The target is a cation transporter from Pseudomonas.

Target sequence: MRLHELPLAVQAGQVKSLELISLEGGTYILTAVTAGNPLSVKDDNGVVLRLRSVEHARDLLQGVPELPFQLVHAEAHDQMCGMPPAASEPLRVPIAMRSAW

Starting nanobody, numbered sequentially along its chain: QVQLVESGGGSVQPGESLRLSCQASGRNIRIIETAWYRQAPGKQRELVARILILGSTYYGDSAWGRFTISRDNTRNTVYLQMTSLNVEDTAVYYCNGDILNYDTGEPPQDYWGRGTQVTVSS

Modelled complex:
């Protein structure tokens, strides 16, 4: 899904939530969760967006109606090899879609 | 250098099964999503299956109920398990991946394998 398509898709109820996935090296990617399957959020050229921070994501999402927004730590999953299998699942943390100030 | 290499193709009879593999090679990479596409002679390339970074999967209409996509993160390898194959599944199967290369600092790039032939004939 292209970023510019996201506001209308959310307004139409096609998107259930957004996931901001944290990767190694301070890189984030964005996933739109639909009724069908999750879709990577891409720029106008069809390239998966590489975001620098949670605030960068919030800036890009200012034109998108509010909906559930979660931070997922994909790098933490790989680094917690001593954890029980159930605890090794990626943690999903609800976050505000708007900056606190 | 990042490369995607497919393997596991071949000739089988209707009703048989095959398992395709797609291995991503490269230093310091992270696979964002992987997909299998196929192209039969005289037809357009079509999506078969997709798997995203957190393991969510999607199947095209032709694959639904018969094919399973899975991933081994420790080997950077994605699999397509194909069952109940029929003549209409004869095609070249291509692996496609959006891959982040940490060494370059560039956005994720789109990579394609060379394809592997699957032939189903009696």
């Amino acid at each position: 899904m292209r970023l510019h398509e996201l506001p209308l898709a959310v307004q139409a109820g096609q998107v259930k939530s957004l996931e901001l996935i944290s990767l190694e090296g301070g890189t984030y990617i964005l996933t739109a969760v639909t009724a069908g399957n999750p879709l990577s959020v891409k720029d106008d050229n069809g390239v998966v967006l590489r975001l620098r921070s949670v605030e960068h994501a919030r800036d890009l999402l200012q034109g998108v109606p509010e909906l559930p927004f979660q931070l997922v730590h994909a790098e933490a999953h790989d680094q917690m090899c001593g954890m029980p299998p159930a605890a090794s699942e990626p943690l999903r943390v609800p976050i505000a879609m708007r900056s606190a100030w | 250098q990042v490369q995607l290499v497919e393997s596991g193709g071949g000739s089988v009879q209707p009703g048989e099964s095959l398992r395709l593999s797609c291995q991503a090679s490269g230093r310091n990479i992270r696979i964002i999503e992987t997909a299998w596409y196929r192209q039969a002679p005289g037809k357009q390339r079509e999506l078969v299956a997709r798997i995203l970074i957190l393991g969510s999967t999607y199947y095209g209409d032709s694959a639904w109920g018969r094919f399973t996509i899975s991933r081994d993160n420790t080997r950077n390898t994605v699999y397509l398990q194909m069952t109940s194959l029929n003549v209409e599944d004869t095609a070249v199967y291509y692996c496609n991946g959006d891959i982040l290369n940490y060494d370059t600092g560039e956005p994720p790039q789109d990579y394609w394998g060379r394809g592997t032939q699957v032939t189903v004939s009696s």

All structures and outcomes here are computed predictions, and none comes from a measurement.

Round 1. Binder Arg30, in CDR1, forms salt bridges with target Glu24 and Asp78. Binder Asp98, in CDR3, pairs with target Lys42 and rests against Val48. Is binding gained or reduced with Arg30Ile and Asp98Glu?

Prediction: Reduced, so the starting design remains the parent sequence, on which the next changes are made. No reliable bound arrangement emerges. Losing the arginine's charge pairs may matter, but the two changes cannot be separated.

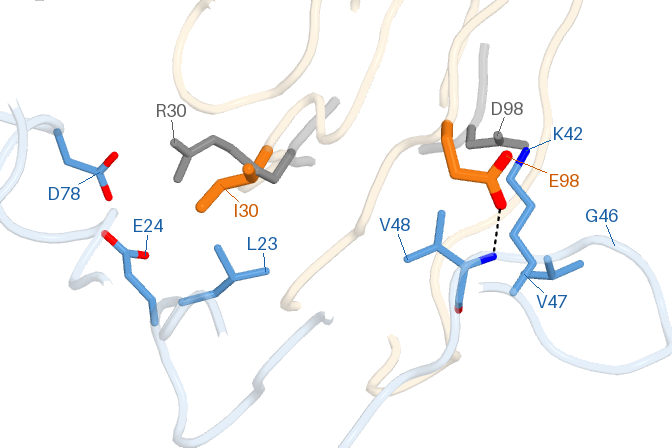
Asp98Glu and Arg30Ile near target Glu24, Lys42, Val48 and Asp78, with old side chains gray, new ones orange and target residues blue. The close-ups each come from a single predicted structure, whose polar contacts are dashed; a bond that most other predictions lack is treated as absent in the text.

Round 2. Would Arg30Pro alone, replacing the binder's partner for target Glu24 and Asp78, be a gain or a loss for binding?

Prediction: A loss, and the change is dropped. The binder cannot be placed with confidence. Proline removes the positive charge and restricts the backbone, and either effect could be responsible.

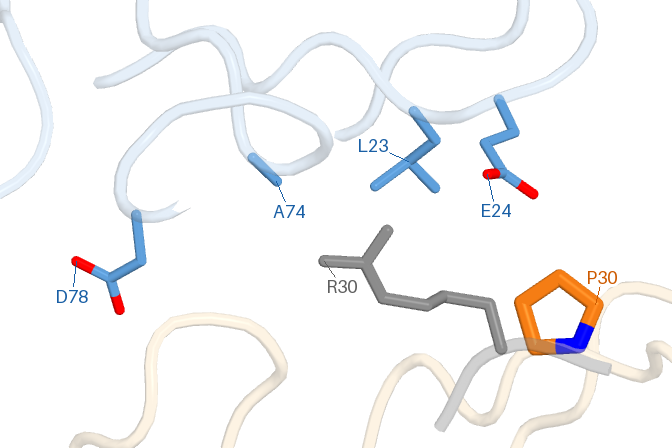
Arg30Pro near target Leu23, Glu24, Ala74 and Asp78.

Round 3. Binder Leu52, in CDR2, lies against target Pro38 and Leu39, while Pro107, in CDR3, grazes target Val47, Val48 and Arg50. Is binding impaired by Leu52Arg and Pro107Phe?

Prediction: Yes, severely, and neither is kept. The modelled complex is uncertain. A long, charged arginine probably suits this nonpolar patch poorly, although the phenylalanine may contribute.

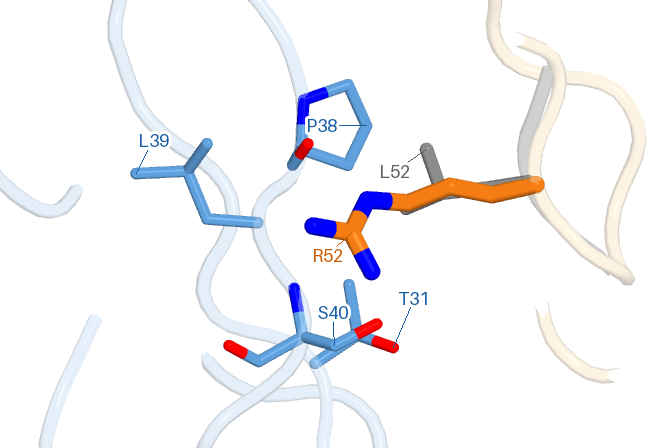
Leu52Arg, overlaid on the parent's pose, near target Thr31, Pro38, Leu39 and Ser40.

Round 4. Binder Ile32, in CDR1, touches target Ile29, and binder Pro107 skims target Val47, Val48 and Arg50. After Ile32Val and Pro107Leu, does the binder attach better than before?

Prediction: No, about as before, so the parent sequence stands. Val32 meets target Val48, Leu107 meets target Arg50, and binder Glu33 gains a salt bridge to target Lys42. Binder Pro108 leaves target Val48, so gains and losses may cancel.

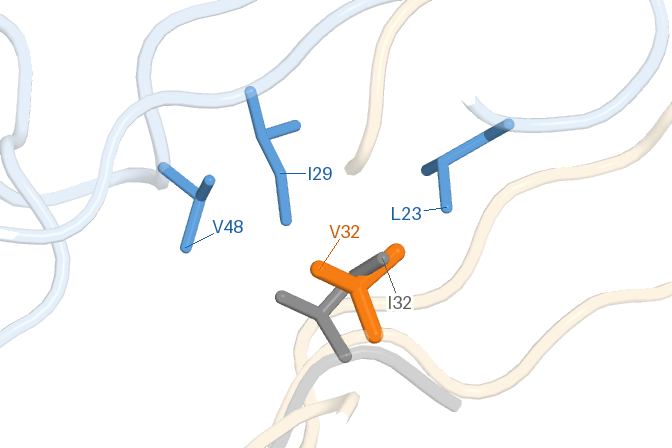
Ile32Val near target Leu23, Ile29 and Val48.

Round 5. Binder Tyr58, in CDR2, leans on target Asn37, while binder Pro107 lightly brushes target Val47, Val48 and Arg50. Do Tyr58Phe and Pro107Ile reduce the binder's affinity?

Prediction: No, they leave it about as is, and are not adopted. Phe58 still touches target Asn37, suggesting that the hydroxyl is dispensable. Ile107 only grazes target Arg50, which loses its contacts with binder Leu100 and Gly105.

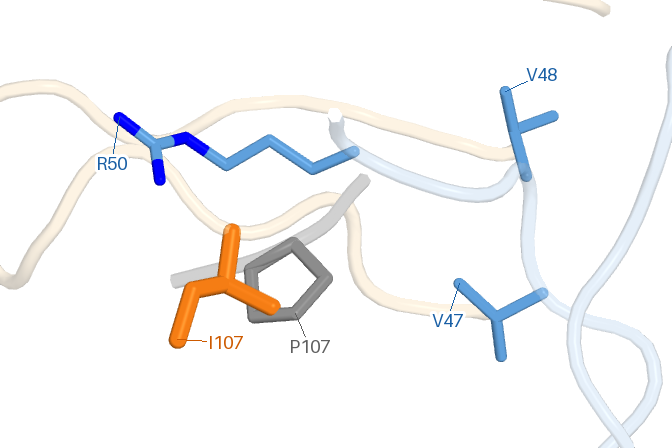
Pro107Ile near target Val47, Val48 and Arg50.

Round 6. Binder Ile53, in CDR2, sits against Leu23 and Ile29 on the target's strands. Does Ile53Lys hurt binding?

Prediction: Yes, it hurts badly and is discarded. No dependable pose is found. The likely cost is placing a charge against hydrophobic side chains, which cannot replace the water it must shed.

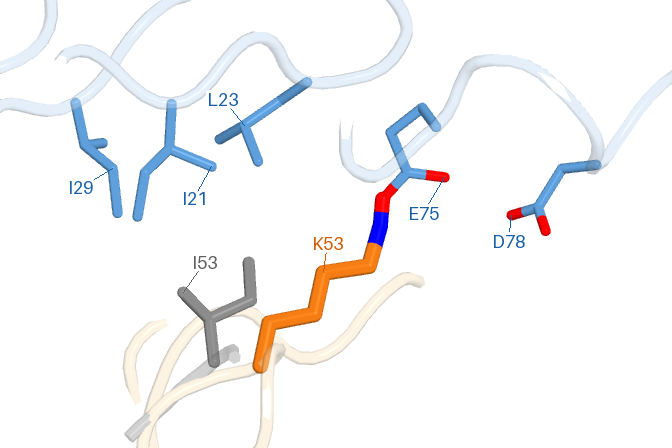
Ile53Lys near target Ile21, Leu23 and Ile29.

Round 7. Binder Thr34, in CDR1, has no consistent target contact, and Pro108, in CDR3, rests on target Val48. Is binding gained or reduced with Thr34Ala and Pro108Leu?

Prediction: Gained, and both enter the parent sequence. Leu108 reaches target Val48 and Arg50, while Ala34 stays out of steady contact. Binder Glu33 adds a salt bridge to target Lys42 and packing against Val48. On the other hand, the binder's own Arg50 comes near the like-charged target Lys42, and binder Leu52, Leu54 and Leu100 lose target Leu39, Val72 and Arg50, respectively. Leucine's longer reach may help, but an indirect effect of Ala34 is also possible.

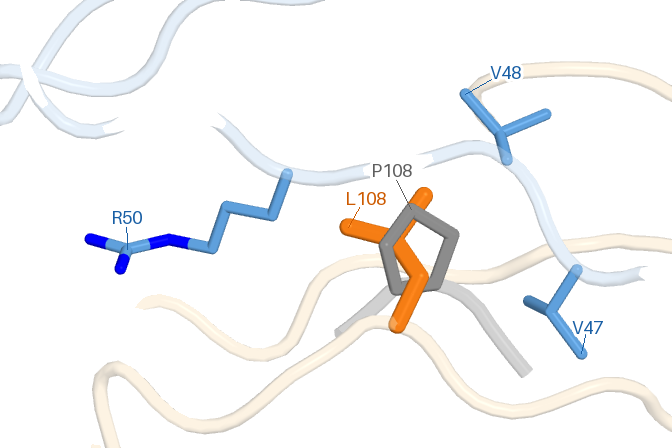
Pro108Leu near target Val47, Val48 and Arg50.

Round 8. Binder Leu52 and Ser56, both in CDR2, touch Pro38 in a target loop. Would Leu52Lys with Ser56Ile be a gain or a loss for binding?

Prediction: A large loss, so the parent sequence is retained. The binder's placement is unreliable. As in round 3, a positive charge at position 52 is suspect, though the bulkier Ile56 could also crowd the loop.

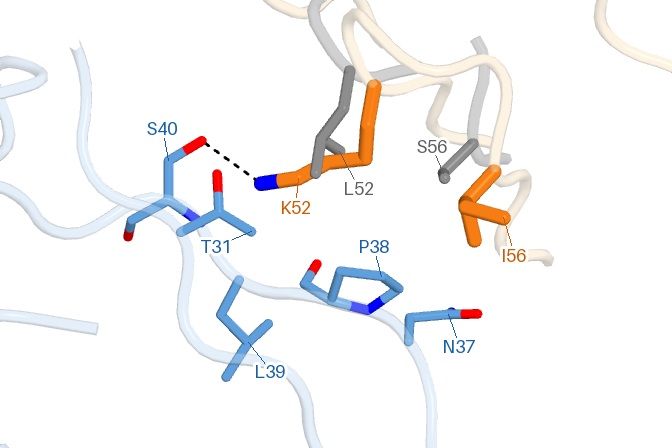
Leu52Lys and Ser56Ile near target Asn37, Pro38 and Leu39.

Round 9. Binder Ile32 now contacts target Ile29 and Val48, and binder Leu108 covers target Val48 and Arg50. Is binding impaired by Ile32Val and Leu108Asn?

Prediction: Yes, impaired, and both are dropped. Val32 keeps the same partners, while Asn108 trades packing for a hydrogen bond to the backbone of target Val48. Since Val32 is tolerated in round 4, losing leucine's nonpolar surface is the likelier cause.

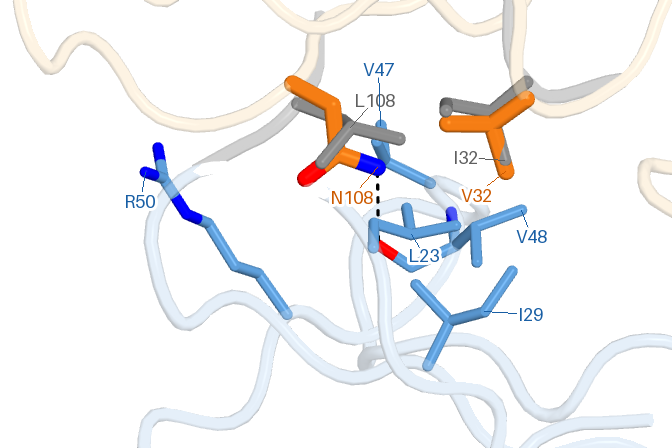
Leu108Asn and Ile32Val near target Ile29, Val48 and Arg50.

Round 10. Binder Thr57, in CDR2, makes only glancing contact with target Asn37. After Thr57Ala, does the binder attach better than before?

Prediction: Yes, it attaches better, and Ala57 joins the parent sequence. The alanine has no steady partner on the target, so the contacts do not explain the gain.

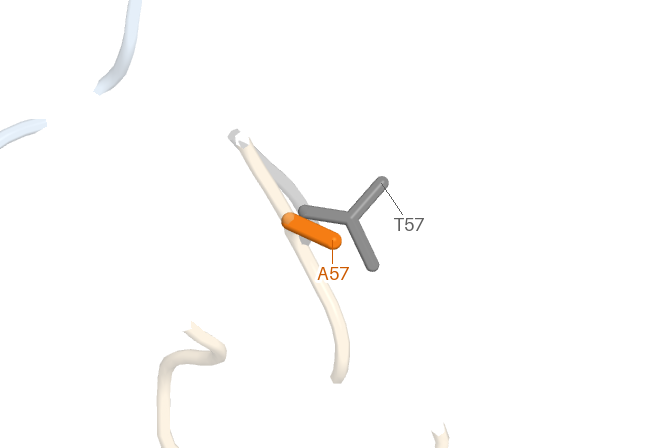
Thr57Ala, with no target residue close enough to be drawn.

Round 11. Binder Tyr58 rests against target Asn37, and Glu106, in CDR3, just reaches target Arg50. Do Tyr58Glu and Glu106Trp reduce the binder's affinity?

Prediction: No, they leave it much the same, and neither is kept. Glu58 still meets target Asn37, Trp106 spreads over target Arg50, Leu51 and Arg52, and binder Arg30 pairs with target Asp78. Added contact need not bring an advantage.

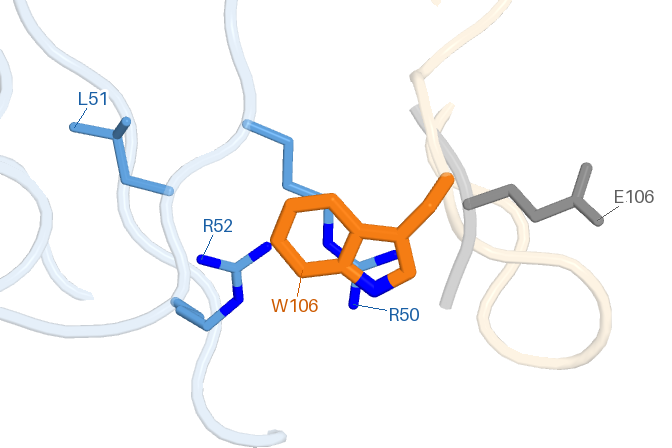
Glu106Trp near target Arg50, Leu51 and Arg52.

Round 12. Binder Asp98 touches target Val47 and Val48 and hydrogen-bonds to the latter's backbone. Asp110, also in CDR3, grazes target Val47. Do Asp98Met and Asp110Val hurt binding?

Prediction: Yes, they hurt it and are set aside. Met98 lies against target Lys42, Val47 and Val48, and Val110 against target Val47, but the hydrogen bond is gone. Extra packing apparently fails to replace that bond or the negative charge near the lysine.

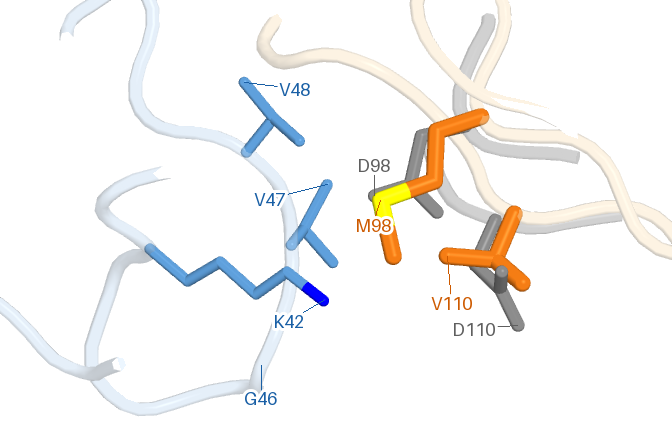
Asp98Met and Asp110Val near target Lys42, Val47 and Val48.

Round 13. Binder Ile53 contacts target Ile21, Leu23 and Ile29, while Thr104, in CDR3, has no lasting target contact. Is binding gained or reduced with Ile53Tyr and Thr104Ser?

Prediction: Gained, and both pass into the parent sequence. Tyr53 keeps target Leu23 and Ile29 and exchanges Ile21 for Ala74. Ser104 makes a backbone hydrogen bond with target Arg50. The broad ring may fit the hydrophobic patch well, but either change could supply the benefit.

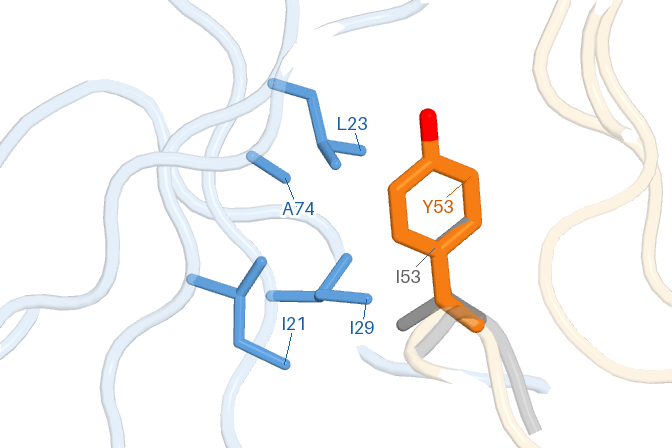
Ile53Tyr near target Ile21, Leu23, Ile29 and Ala74.

Round 14. Binder Leu52 sits on target Pro38, and binder Tyr53 on target Leu23, Ile29 and Ala74. Would Leu52Ser with Tyr53Leu be a gain or a loss for binding?

Prediction: A large loss, and neither is carried forward. Ser52 has no steady contact, while Leu53 touches target Ile21, Leu23 and Ile29. Binder Ile32 and Glu33 both lose target Val48. Shrinking two neighboring side chains plausibly loosens the fit beyond CDR2.

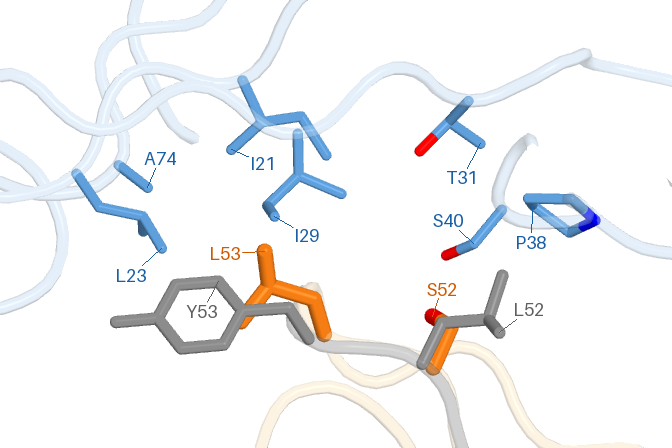
Tyr53Leu and Leu52Ser near target Leu23, Ile29, Pro38 and Ala74.

Round 15. In the binder's CDR3, Gly105 brushes target Arg50 and Asp110 now rests on target Val47. Is binding impaired by Gly105Asp and Asp110Glu?

Prediction: No, it is preserved, and the parent sequence stays. Asp105 finds no regular partner, and Glu110 only skims target Val47. Binder Leu100, Asn101 and Glu106 lose contacts with target Arg50, perhaps offset as binder Pro107 meets it and binder Arg30 and Tyr102 bond with target Glu24.

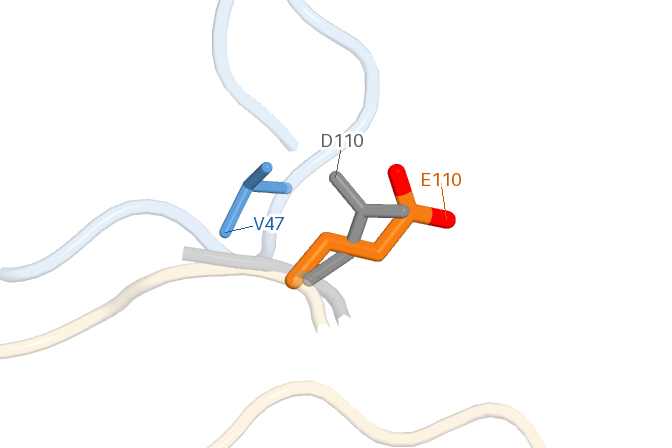
Asp110Glu near target Val47.

Round 16. Binder Asp98 has a salt bridge to target Lys42, packing with Val47 and Val48, and a hydrogen bond to the Val48 backbone. Binder Gly105 grazes target Arg50. After Asp98Glu and Gly105Val, does the binder attach better?

Prediction: No, about as before, so neither is adopted. Glu98 retains the salt bridge and hydrogen bond, and Val105 hardly reaches target Arg50. Either acid seems to serve, which points toward Arg30Ile as the problem in round 1, although the parent sequence differs.

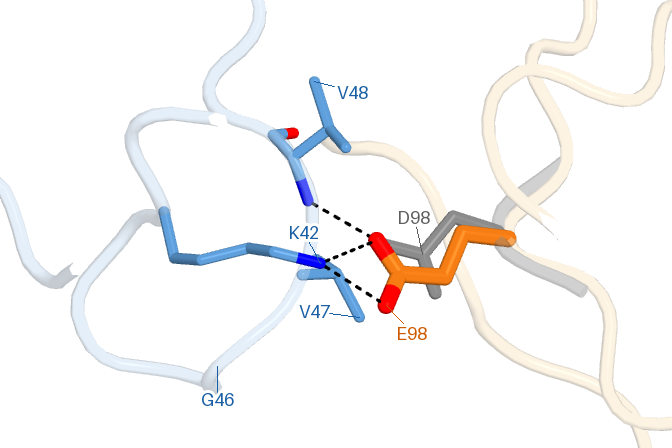
Asp98Glu near target Lys42, Val47 and Val48.

Round 17. Binder Glu33, in CDR1, hydrogen-bonds to target Ser40, pairs with Lys42 and touches Val48. Binder Leu100, in CDR3, lies against target Thr27 and Arg50. Do Glu33Arg and Leu100Met reduce the binder's affinity?

Prediction: Yes, they reduce it sharply and are discarded. No trustworthy complex emerges. Repulsion between Arg33 and target Lys42 is a likely cause, though Met100 is not tested alone.

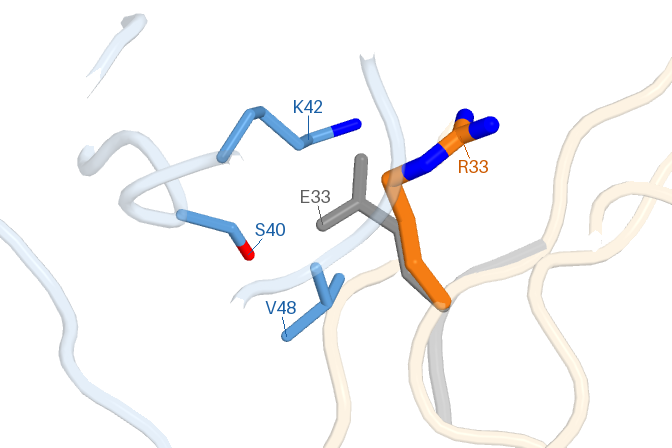
Glu33Arg, overlaid on the parent's pose, near target Ser40, Lys42 and Val48.

Round 18. Binder Tyr53 covers target Leu23, Ile29 and Ala74, and binder Ser56 adjoins target Pro38. Do Tyr53His and Ser56Phe hurt binding?

Prediction: Yes, greatly, and the parent sequence holds. The pose is too uncertain to show new contacts. Histidine may be too polar for the hydrophobic patch, or phenylalanine too large for serine's place.

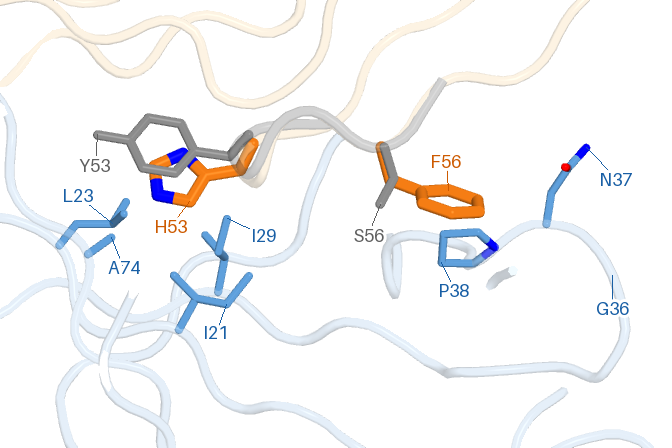
Tyr53His and Ser56Phe, overlaid on the parent's pose, near target Leu23, Ile29, Pro38 and Ala74.

Round 19. Binder Glu33 engages target Ser40, Lys42 and Val48, and binder Ser104 has a backbone hydrogen bond with target Arg50. Is binding gained or reduced with Glu33Gln and Ser104Lys?

Prediction: Greatly reduced, and both are dropped. Gln33 keeps target Ser40 and Val48 but loses the salt bridge. Lys104 has no steady contact, and binder Asn101 also loses its bond to target Arg50. Together with round 17, this suggests that the negative charge at position 33 matters, though lysine may also unsettle CDR3.

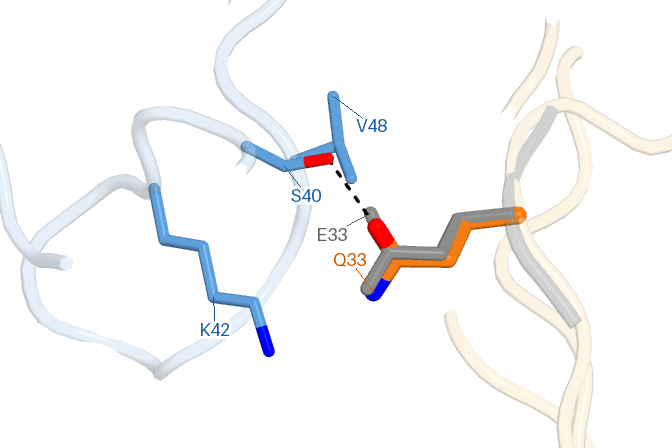
Glu33Gln near target Ser40, Lys42 and Val48.

The best design is the parent sequence from round 13, carrying Thr34Ala, Ile53Tyr, Thr57Ala, Thr104Ser and Pro108Leu. It is predicted to bind far better than the starting nanobody, with a confidently modelled interface.

Final sequence: QVQLVESGGGSVQPGESLRLSCQASGRNIRIIEAAWYRQAPGKQRELVARILYLGSAYYGDSAWGRFTISRDNTRNTVYLQMTSLNVEDTAVYYCNGDILNYDSGEPLQDYWGRGTQVTVSS

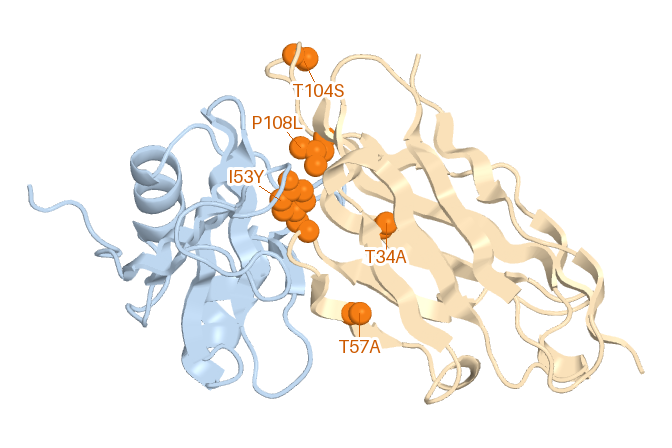
The whole final complex, with the target pale blue, the binder pale orange and side chains that differ from the start as orange spheres.

The predictions favor a binder whose CDR2 covers the target's nonpolar surface. That means a large hydrophobic or aromatic residue at position 53, tyrosine in the best design, against target Leu23, Ile29 and Ala74, with leucines at 52 and 54 against target Pro38 and Ile21. They also favor acids at binder positions 33 and 98, facing target Lys42 and hydrogen-bonding to target Ser40 and the Val48 backbone.

In CDR3, the favored arrangement has Leu108 on target Val47 and Arg50, Leu100 on target Thr27 and Arg50, and backbone hydrogen bonds to that arginine. Alanine is preferred to threonine at binder position 57 for reasons the contacts leave open, while positions 58 and 105 to 107 appear tolerant.

The predictions argue against lysine at binder position 53 and proline at 30, even though Arg30 has no steady contact in the final model. With less certainty, because the changes come in pairs, they also disfavor charged or small polar residues at 52, bulk at 56, asparagine at 108, and removing the acid at 33 or 98.